Biochemist: The target is general stress protein CsbD from Steroidobacteraceae: MDWILVESNWAQFQGTVKARWLKLDGQQLQAIAGKRASLLGAIQEVYGISRSDAEREIRAFEARNKSYRPK

Our starting antibody Fv, numbered sequentially along each chain, is: VH: DVQLVESGGGLVQPGGSRKLSCAASGFTLRNFFMHWVRQAPEKGLEWVAYIQSNGGRTYYADTVKGRFTISRDNPKNTLFLQMTSLRSEDTAMYYCAREEVSVSKPDSGLAVWGAGTTVTVSS VL: DIQLTQSPASLAVSLGQRVTISCRASESVSVQGVNAMQWYQQKPGQPPKLLIYAASNLASGVPARFSGSGSGTDFSLNIHPVEEDDIAMYFCQQQLKNPYTFGGGTKLEIK

In silico complex, binder last:
């Protein structure tokens, strides 16, 4: 999964992130702005989990979306 | 025998304060998001607040924001709701409810509820 | 805020009949096929009990005669066949957007 493409197309991609992590609100999604490191921090904060657990979840998400291409 | 037991309700004057407690047994509170939901007499349900499993973030309904504080003491397996500046509109049965925190599963609803404690705001 | 409108407000049906309760949201509570909509049952003098989560999934211990469906803004709870134990209030709830909100409730009676 290419985070440069995600960042450039965040308006479209943020729905995919929201659908996976419903606890992320609109302000948090705006602050993430398609940056992997920001998503990692947001998941840790909102779900109250460790960095290693959040990293595991993001890697699973990346695997499910590895063929992502902007429309 | 998963159980939630609320306490601390009662009669209070407008402008007064009250702190509700919710004692959890049969599970470890720190693993769950916890909620308060209230129901005025003969009325529907109103979500009040929730708190993350580690206590890091709290969220409130607009009707209580600035007046109510949700908190937790995970070592004591207890959830709290500190209420201040109470109004007649706050008269309700107050329930605590458990939501399972799961970063790997879809969010679920409120699967475990206490029996509630009544707060009556009357002059 | 996302407002939830339930219909009907009340109904009375005969045992064995089918009941459909509607919940309409003021804006979508779905994101890419994920539905943040729950259904609760509340019997007199009792706290609410979770029946359905994510629009269509039965909560643990809930009989198969309960089912849920819908997406976007329109959701339904279905009960078939209706039994006497189903006399209760029923509430829908969204958990997509803070503040979380409940529908106004539907009272089910047996005639």
């Amino acid at each position: 999964m290419d985070w440069i493409l995600v960042e450039s197309n965040w308006a479209q991609f943020q729905g995919t992130v929201k659908a996976r992590w419903l606890k992320l609100d609109g302000q948090q999604l705006q602050a993430i702005a398609g940056k992997r490191a920001s998503l990692l921090g947001a998941i840790q904060e909102v779900y109250g989990i460790s960095r290693s657990d959040a990293e595991r979840e993001i890697r699973a998400f990346e695997a499910r979306n590895k063929s992502y291409r902007p429309k | 025998d998963v159980q939630l037991v609320e306490s601390g309700g009662g009669l209070v004057q407008p402008g007064g304060s009250r702190k509700l407690s919710c004692a959890a047994s049969g599970f470890t509170l720190r693993n769950f998001f916890m909620h308060w939901v209230r129901q005025a007499p003969e009325k529907g349900l109103e979500w009040v607040a929730y708190i993350q499993s580690n206590g890091g973030r709290t969220y409130y309904a607009d009707t209580v924001k600035g007046r109510f504080t949700i908190s937790r003491d995970n070592p004591k397996n207890t959830l709290f709701l500190q209420m201040t500046s109470l109004r007649s509109e706050d008269t309700a049965m107050y329930y605590c409810a458990r939501e399972e925190v799961s970063v790997s599963k879809p969010d679920s609803g409120l699967a475990v509820w206490g029996a509630g404690t009544t707060v009556t705001v009357s002059s | 805020d996302i407002q939830l409108t339930q219909s009907p407000a009340s109904l009375a049906v005969s045992l064995g009949q089918r009941v459909t309760i509607s919940c309409r949201a003021s804006e979508s509570v779905s994101v890419q096929g994920v539905n943040a909509m729950q259904w609760y049952q509340q019997k007199p003098g009792q706290p609410p009990k979770l029946l359905i989560y994510a629009a269509s999934n039965l909560a643990s211990g809930v009989p198969a005669r309960f089912s849920g469906s819908g997406s976007g803004t329109d959701f339904s709870l279905n009960i078939h066949p209706v039994e006497e134990d189903d006399i209760a209030m029923y509430f829908c709830q969204q958990q997509l957007k803070n503040p979380y909100t409940f529908g106004g409730g539907t009272k089910l009676e047996i005639k």

Structural biologist: All the structures and binding effects we discuss are computed predictions, not laboratory measurements.

Biochemist: What happens with heavy Phe33Asn/Arg57Asn/Val103Tyr/Ser104Gln?

Structural biologist: Predicted affinity decreases sharply. In the parent, heavy Phe33 rests against target Lys23 and Tyr47, heavy Arg57 forms a salt bridge with target Glu45, and heavy Val103 fits against target Tyr47, Ile49 and Glu57. The new design cannot be placed reliably, so its contacts are unknown and no single change takes the blame.

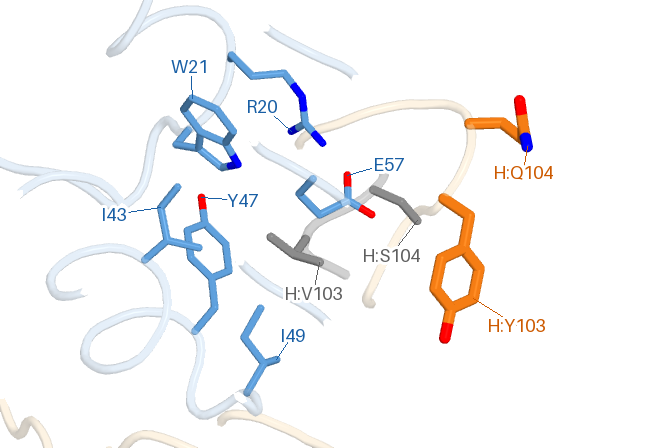
Heavy Val103Tyr/Ser104Gln overlaid on the parent's pose near target Arg20, Tyr47, Ile49 and Glu57, with old side chains gray, new ones orange and target residues blue. Dashes in these pictures mark polar contacts in a single prediction; a bond that most other predictions lack is treated as absent in the text.

Biochemist: And light Gln32Trp, in CDR-L1?

Structural biologist: It comes out behind in the prediction. Glutamine lies against target Gly15 and Thr16 and hydrogen-bonds to the latter. Tryptophan touches target Thr16 and Ala19 but loses that bond, suggesting that added bulk is a poor substitute for a well-placed polar group.

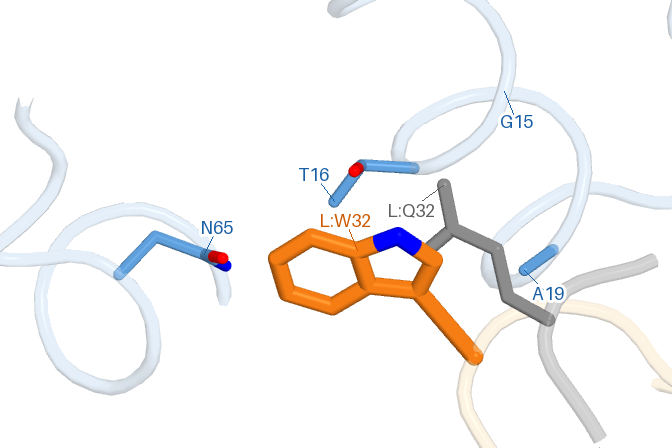
Light Gln32Trp beside target Gly15, Thr16 and Ala19.

Biochemist: How about heavy Tyr59Gln with light Val31Ser/Leu96Ile?

Structural biologist: That design is far inferior by the score. Light Val31 covers Gly15, Lys18 and Ala19 on a target helix, whereas serine only grazes Lys18. Light Gln32 also loses its bond to target Thr16. The other two positions had little contact, so uncovering the helix is a plausible cause, though not an isolated one.

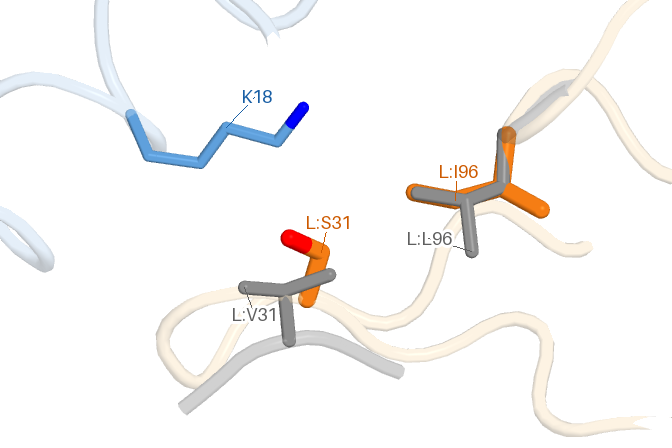
Light Val31Ser/Leu96Ile near target Lys18, with the parent overlaid on the new pose.

Biochemist: What does light Ala36Pro/Leu96Lys/Tyr100Ala do?

Structural biologist: The predicted effect is negative. Proline gains contact with target Leu22, but alanine cannot supply light Tyr100's hydrogen bond to target Lys23. The new lysine also brings a positive charge near target Lys18. Either could outweigh the added packing.

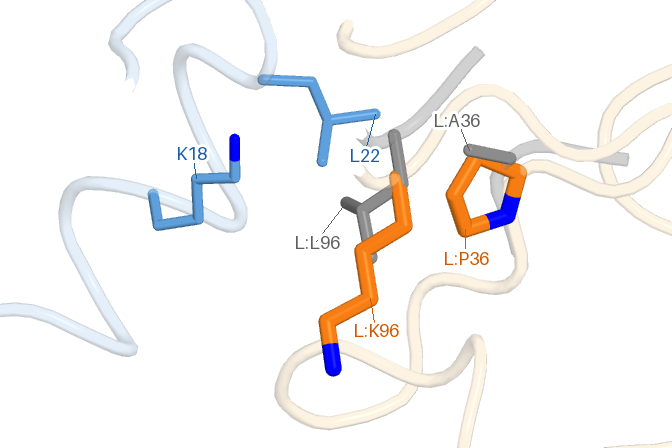
Light Ala36Pro/Leu96Lys with target Lys18 and Leu22.

Biochemist: And heavy Ser104Asn with light Gln32His/Val34Asp?

Structural biologist: It falls far behind in the prediction, with no dependable binding pose. In the parent, light Val34 sits against target Ala19 and Leu22. Burying a carboxylate on that nonpolar patch could be costly, but there are no new contacts to check this against.

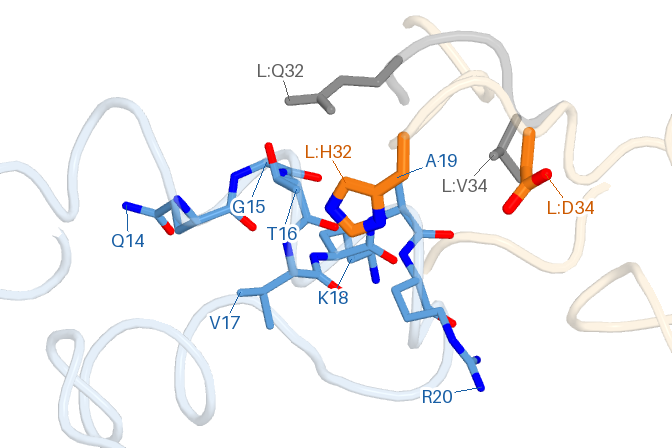
Light Gln32His/Val34Asp overlaid on the parent's pose beside target Gly15, Thr16 and Ala19.

Biochemist: What about heavy Asn54Tyr/Asp107Val with light Asn35His?

Structural biologist: Predicted affinity increases, and this becomes the parent. In CDR-H2, tyrosine settles onto target Gly48, which asparagine only brushed; glycine leaves its backbone accessible to a ring. The valine removes a charge near target Leu22, while the histidine makes no lasting contact. Heavy Tyr59 gains a hydrogen bond to target Asp25, but that also appears in losing designs. The three changes cannot be credited separately.

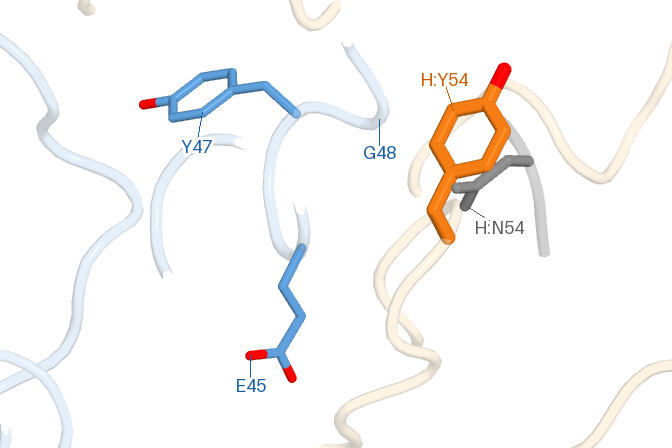
Heavy Asn54Tyr near target Glu45, Tyr47 and Gly48.

Biochemist: How does heavy Pro106Ile, in CDR-H3, fare?

Structural biologist: It is superior by the score and is carried forward. Both residues only skim target Ala19, Arg20 and Leu22, so the contacts do not explain the gain. Perhaps isoleucine frees the backbone while keeping a suitable nonpolar shape.

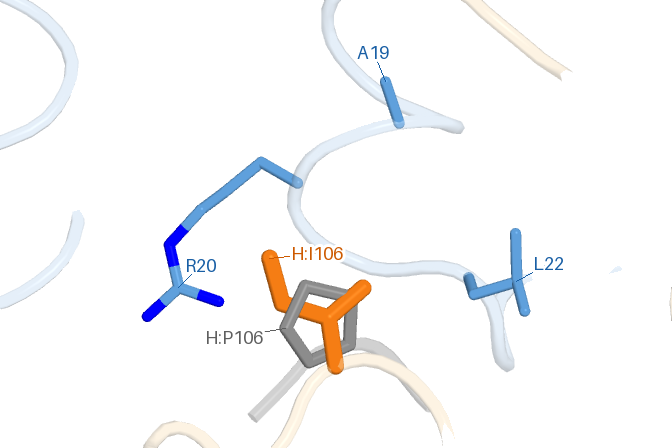
Heavy Pro106Ile beside target Ala19, Arg20 and Leu22.

Biochemist: And heavy Tyr54Ser/Ile106Leu with light Leu96Met?

Structural biologist: Predicted affinity decreases. Serine gives up the ring's contact with target Gly48, and nearby heavy Tyr59 loses its bond to target Asp25. Heavy Leu106 gains packing against target Arg20, and methionine preserves the contacts with target Lys18 and Leu22. I suspect the CDR-H2 losses, although the changes come together.

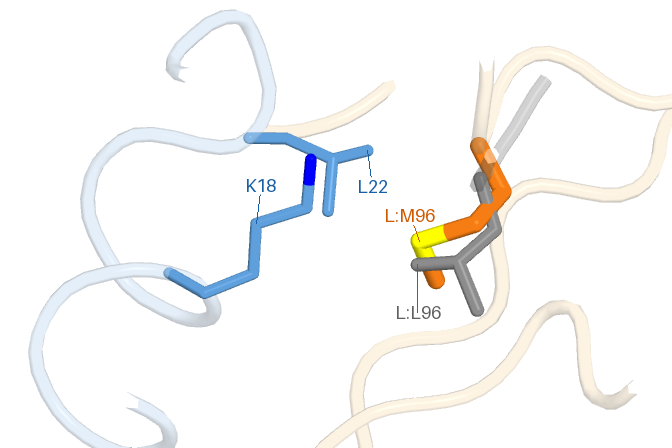
Light Leu96Met with target Lys18 and Leu22.

Biochemist: What happens with heavy Ile106Ser?

Structural biologist: It comes out behind in the prediction. Serine adds a hydrogen bond to the backbone of target Ala19, but heavy Val101 loses contact with target Lys23, and light Leu96 loses its backbone bond to target Lys18. One new bond apparently does not repay the disturbance elsewhere.

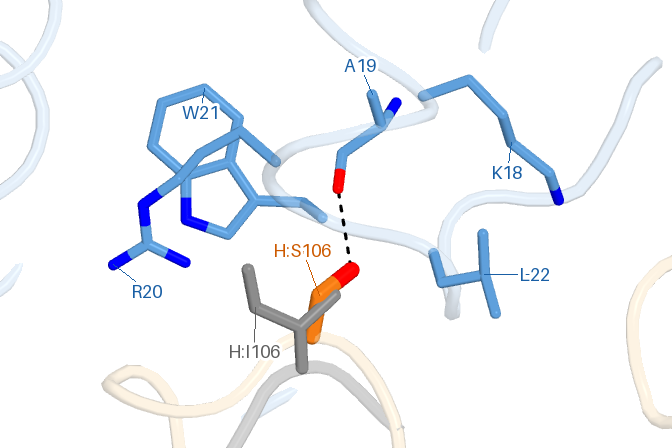
Heavy Ile106Ser alongside target Lys18 through Leu22.

Biochemist: How about heavy Tyr54His/Val103Ile with light Val31Ile?

Structural biologist: Predicted affinity is essentially unchanged, so the parent stays. Histidine still offers target Gly48 a ring, and both isoleucines keep the valines' contacts, with heavy Ile103 also reaching target Ile49. These positions seem to tolerate similar shapes.

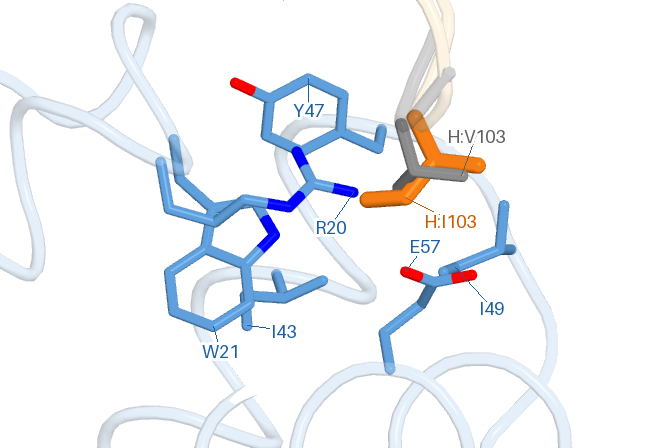
Heavy Val103Ile among target Arg20, Tyr47, Ile49 and Glu57.

Biochemist: And heavy Val103His with light Gln32Ser/Gln95Glu?

Structural biologist: The predicted effect is strongly negative. Histidine loses valine's backbone hydrogen bond to target Arg20 and its packing against target Tyr47 and Glu57, perhaps because a polar ring fits poorly there. Serine drops the bond to target Thr16, and glutamate no longer brushes target Lys23. With losses on both chains, the blame cannot be divided.

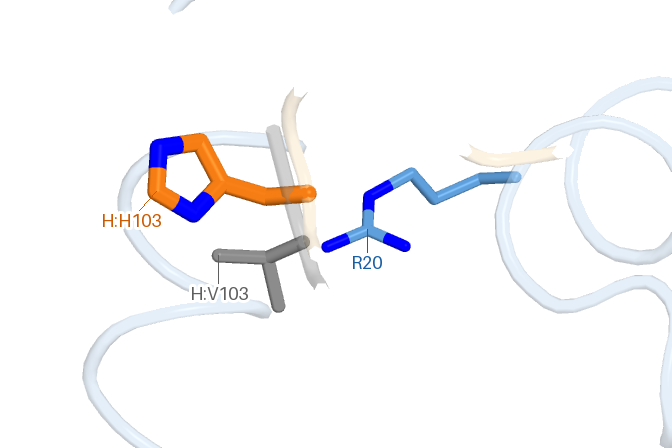
Heavy Val103His near target Arg20, with the parent overlaid on the new pose.

Biochemist: What does heavy Phe33Ser/Val101Ile/Ser102Asn with light Tyr100Phe give?

Structural biologist: A large decrease in predicted affinity. Target Lys23 loses packing from heavy Phe33 and Val101, plus the hydrogen bond from light Tyr100, since phenylalanine has no hydroxyl. Heavy Ser33 does bond to that lysine, but I infer that enclosing its long hydrocarbon stem matters too.

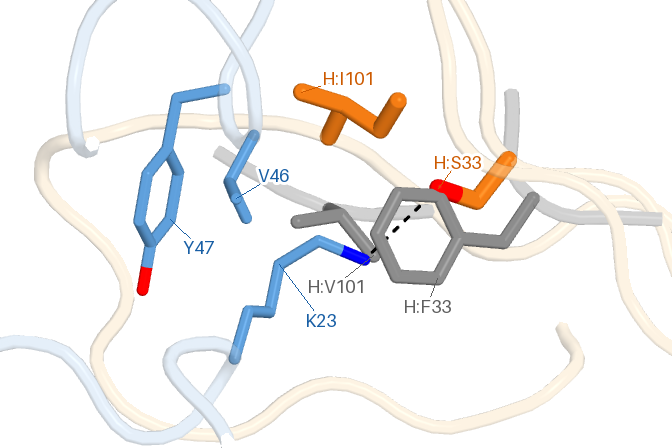
Heavy Phe33Ser/Val101Ile with target Lys23, Val46 and Tyr47.

Biochemist: And heavy Ser102Thr?

Structural biologist: It is about level by the score and is not kept. Either residue merely grazes target Tyr47, so the extra methyl group seems to have little to do.

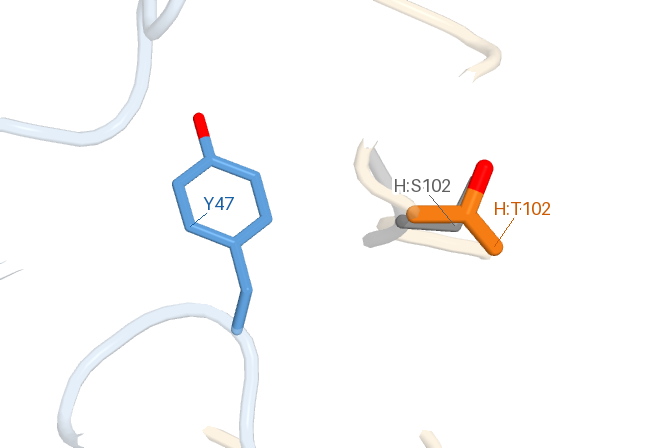
Heavy Ser102Thr beside target Tyr47.

Biochemist: What about heavy Ile106Trp?

Structural biologist: That is inferior by the score. Tryptophan makes fuller contact with target Arg20, so the contacts alone do not explain the drop. With proline and serine also trailing isoleucine, shape may matter more here than the amount of contact.

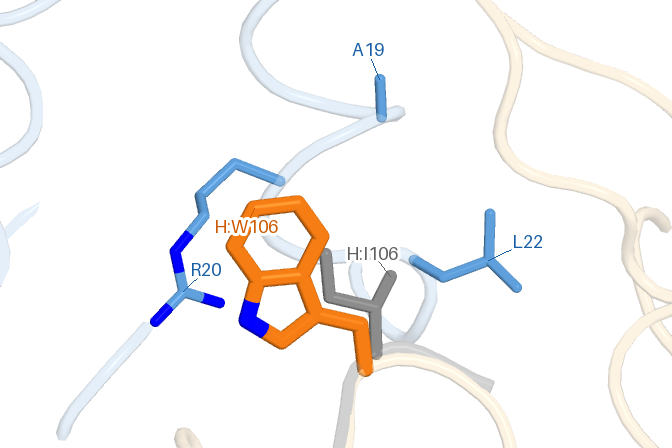
Heavy Ile106Trp near target Ala19, Arg20 and Leu22.

Biochemist: How does heavy Tyr54Gly/Arg57Lys with light Val34Ala fare?

Structural biologist: It comes out far behind in the prediction. Glycine removes the ring from target Gly48. Lysine trades arginine's salt bridge with target Glu45 for one with Asp25 and loses contact with target Gln28. Alanine still meets target Ala19, but light Leu96 loses its hold on target Lys18 and Leu22. The missing ring may again contribute, alongside these rearrangements.

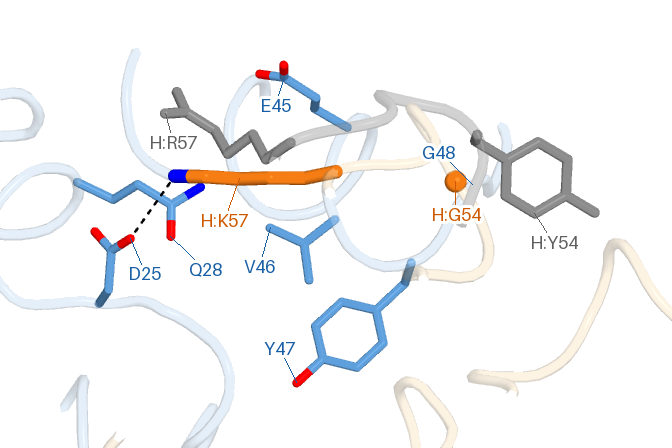
Heavy Tyr54Gly/Arg57Lys with target Asp25, Gln28, Glu45 and Gly48.

Biochemist: And heavy Phe33Trp/Ser53Arg/Glu99Gln with light Asn57Lys?

Structural biologist: The predicted effect is positive, and all four changes are kept. In CDR-H1, tryptophan stays against target Lys23 and extends to Val46. Arginine keeps serine's bond to the target Val46 backbone, adds one to the Tyr47 backbone, and lies along Tyr47 and Gly48. Glutamine forfeits the salt bridge to target Lys23, though light Gln95 now hydrogen-bonds to that lysine. Light Lys57 has no stable contact. Wider coverage may offset the lost charge pair, but no change is isolated.

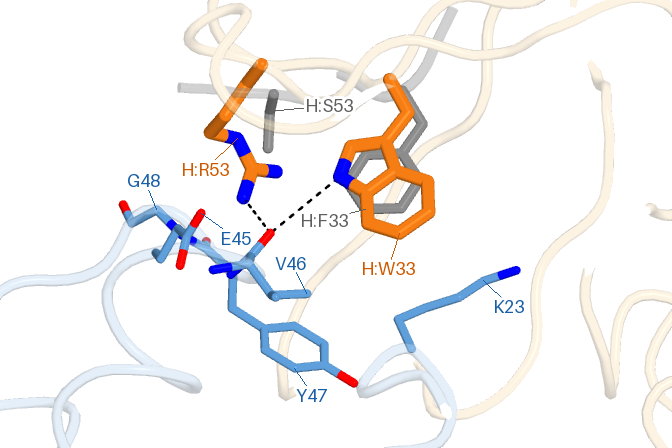
Heavy Phe33Trp/Ser53Arg near target Lys23, Val46, Tyr47 and Gly48.

Biochemist: Which design is best overall?

Structural biologist: That one, which comes out far ahead of the start in the prediction and has a confidently modelled interface. It carries heavy Phe33Trp/Ser53Arg/Asn54Tyr/Glu99Gln/Pro106Ile/Asp107Val and light Asn35His/Asn57Lys: VH: DVQLVESGGGLVQPGGSRKLSCAASGFTLRNFWMHWVRQAPEKGLEWVAYIQRYGGRTYYADTVKGRFTISRDNPKNTLFLQMTSLRSEDTAMYYCARQEVSVSKIVSGLAVWGAGTTVTVSS VL: DIQLTQSPASLAVSLGQRVTISCRASESVSVQGVHAMQWYQQKPGQPPKLLIYAASKLASGVPARFSGSGSGTDFSLNIHPVEEDDIAMYFCQQQLKNPYTFGGGTKLEIK

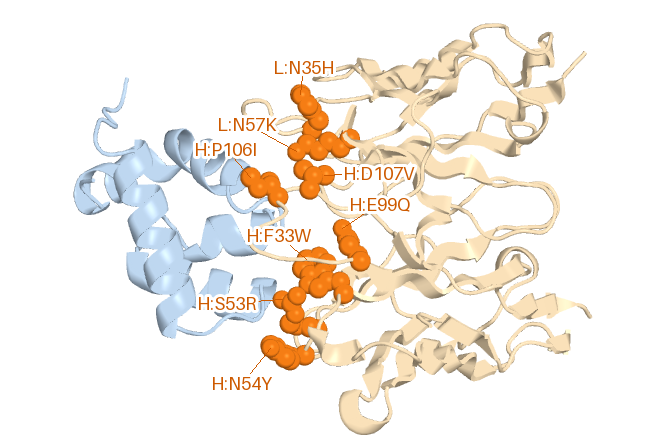
The whole final complex, with the target pale blue, the binder pale orange and side chains differing from the start as orange spheres.

Biochemist: So what does this target want from a binder?

Structural biologist: The predictions favor enclosing target Lys23 with an aromatic residue at heavy 33, valine at heavy 101, and hydrogen-bonding partners such as light Tyr100 and Gln95. Along target Val46 to Gly48, they favor backbone bonds from heavy Arg53 and a ring at heavy 54, with heavy Arg57 and Tyr59 reaching target Gln28 and Asp25.

They also favor valine or isoleucine at heavy 103, against target Tyr47, and at light 31, against the target helix around Ala19, with light Gln32 bonding to target Thr16. Isoleucine is the preferred residue tried at heavy 106, and the only gain traced to a single change.

Avoid tryptophan at light 32, and serine or tryptophan at heavy 106. More tentatively, since the evidence comes from combined changes, avoid small residues at heavy 33 and 54, rings at heavy 103, and polar or charged replacements for light Val31 and Val34.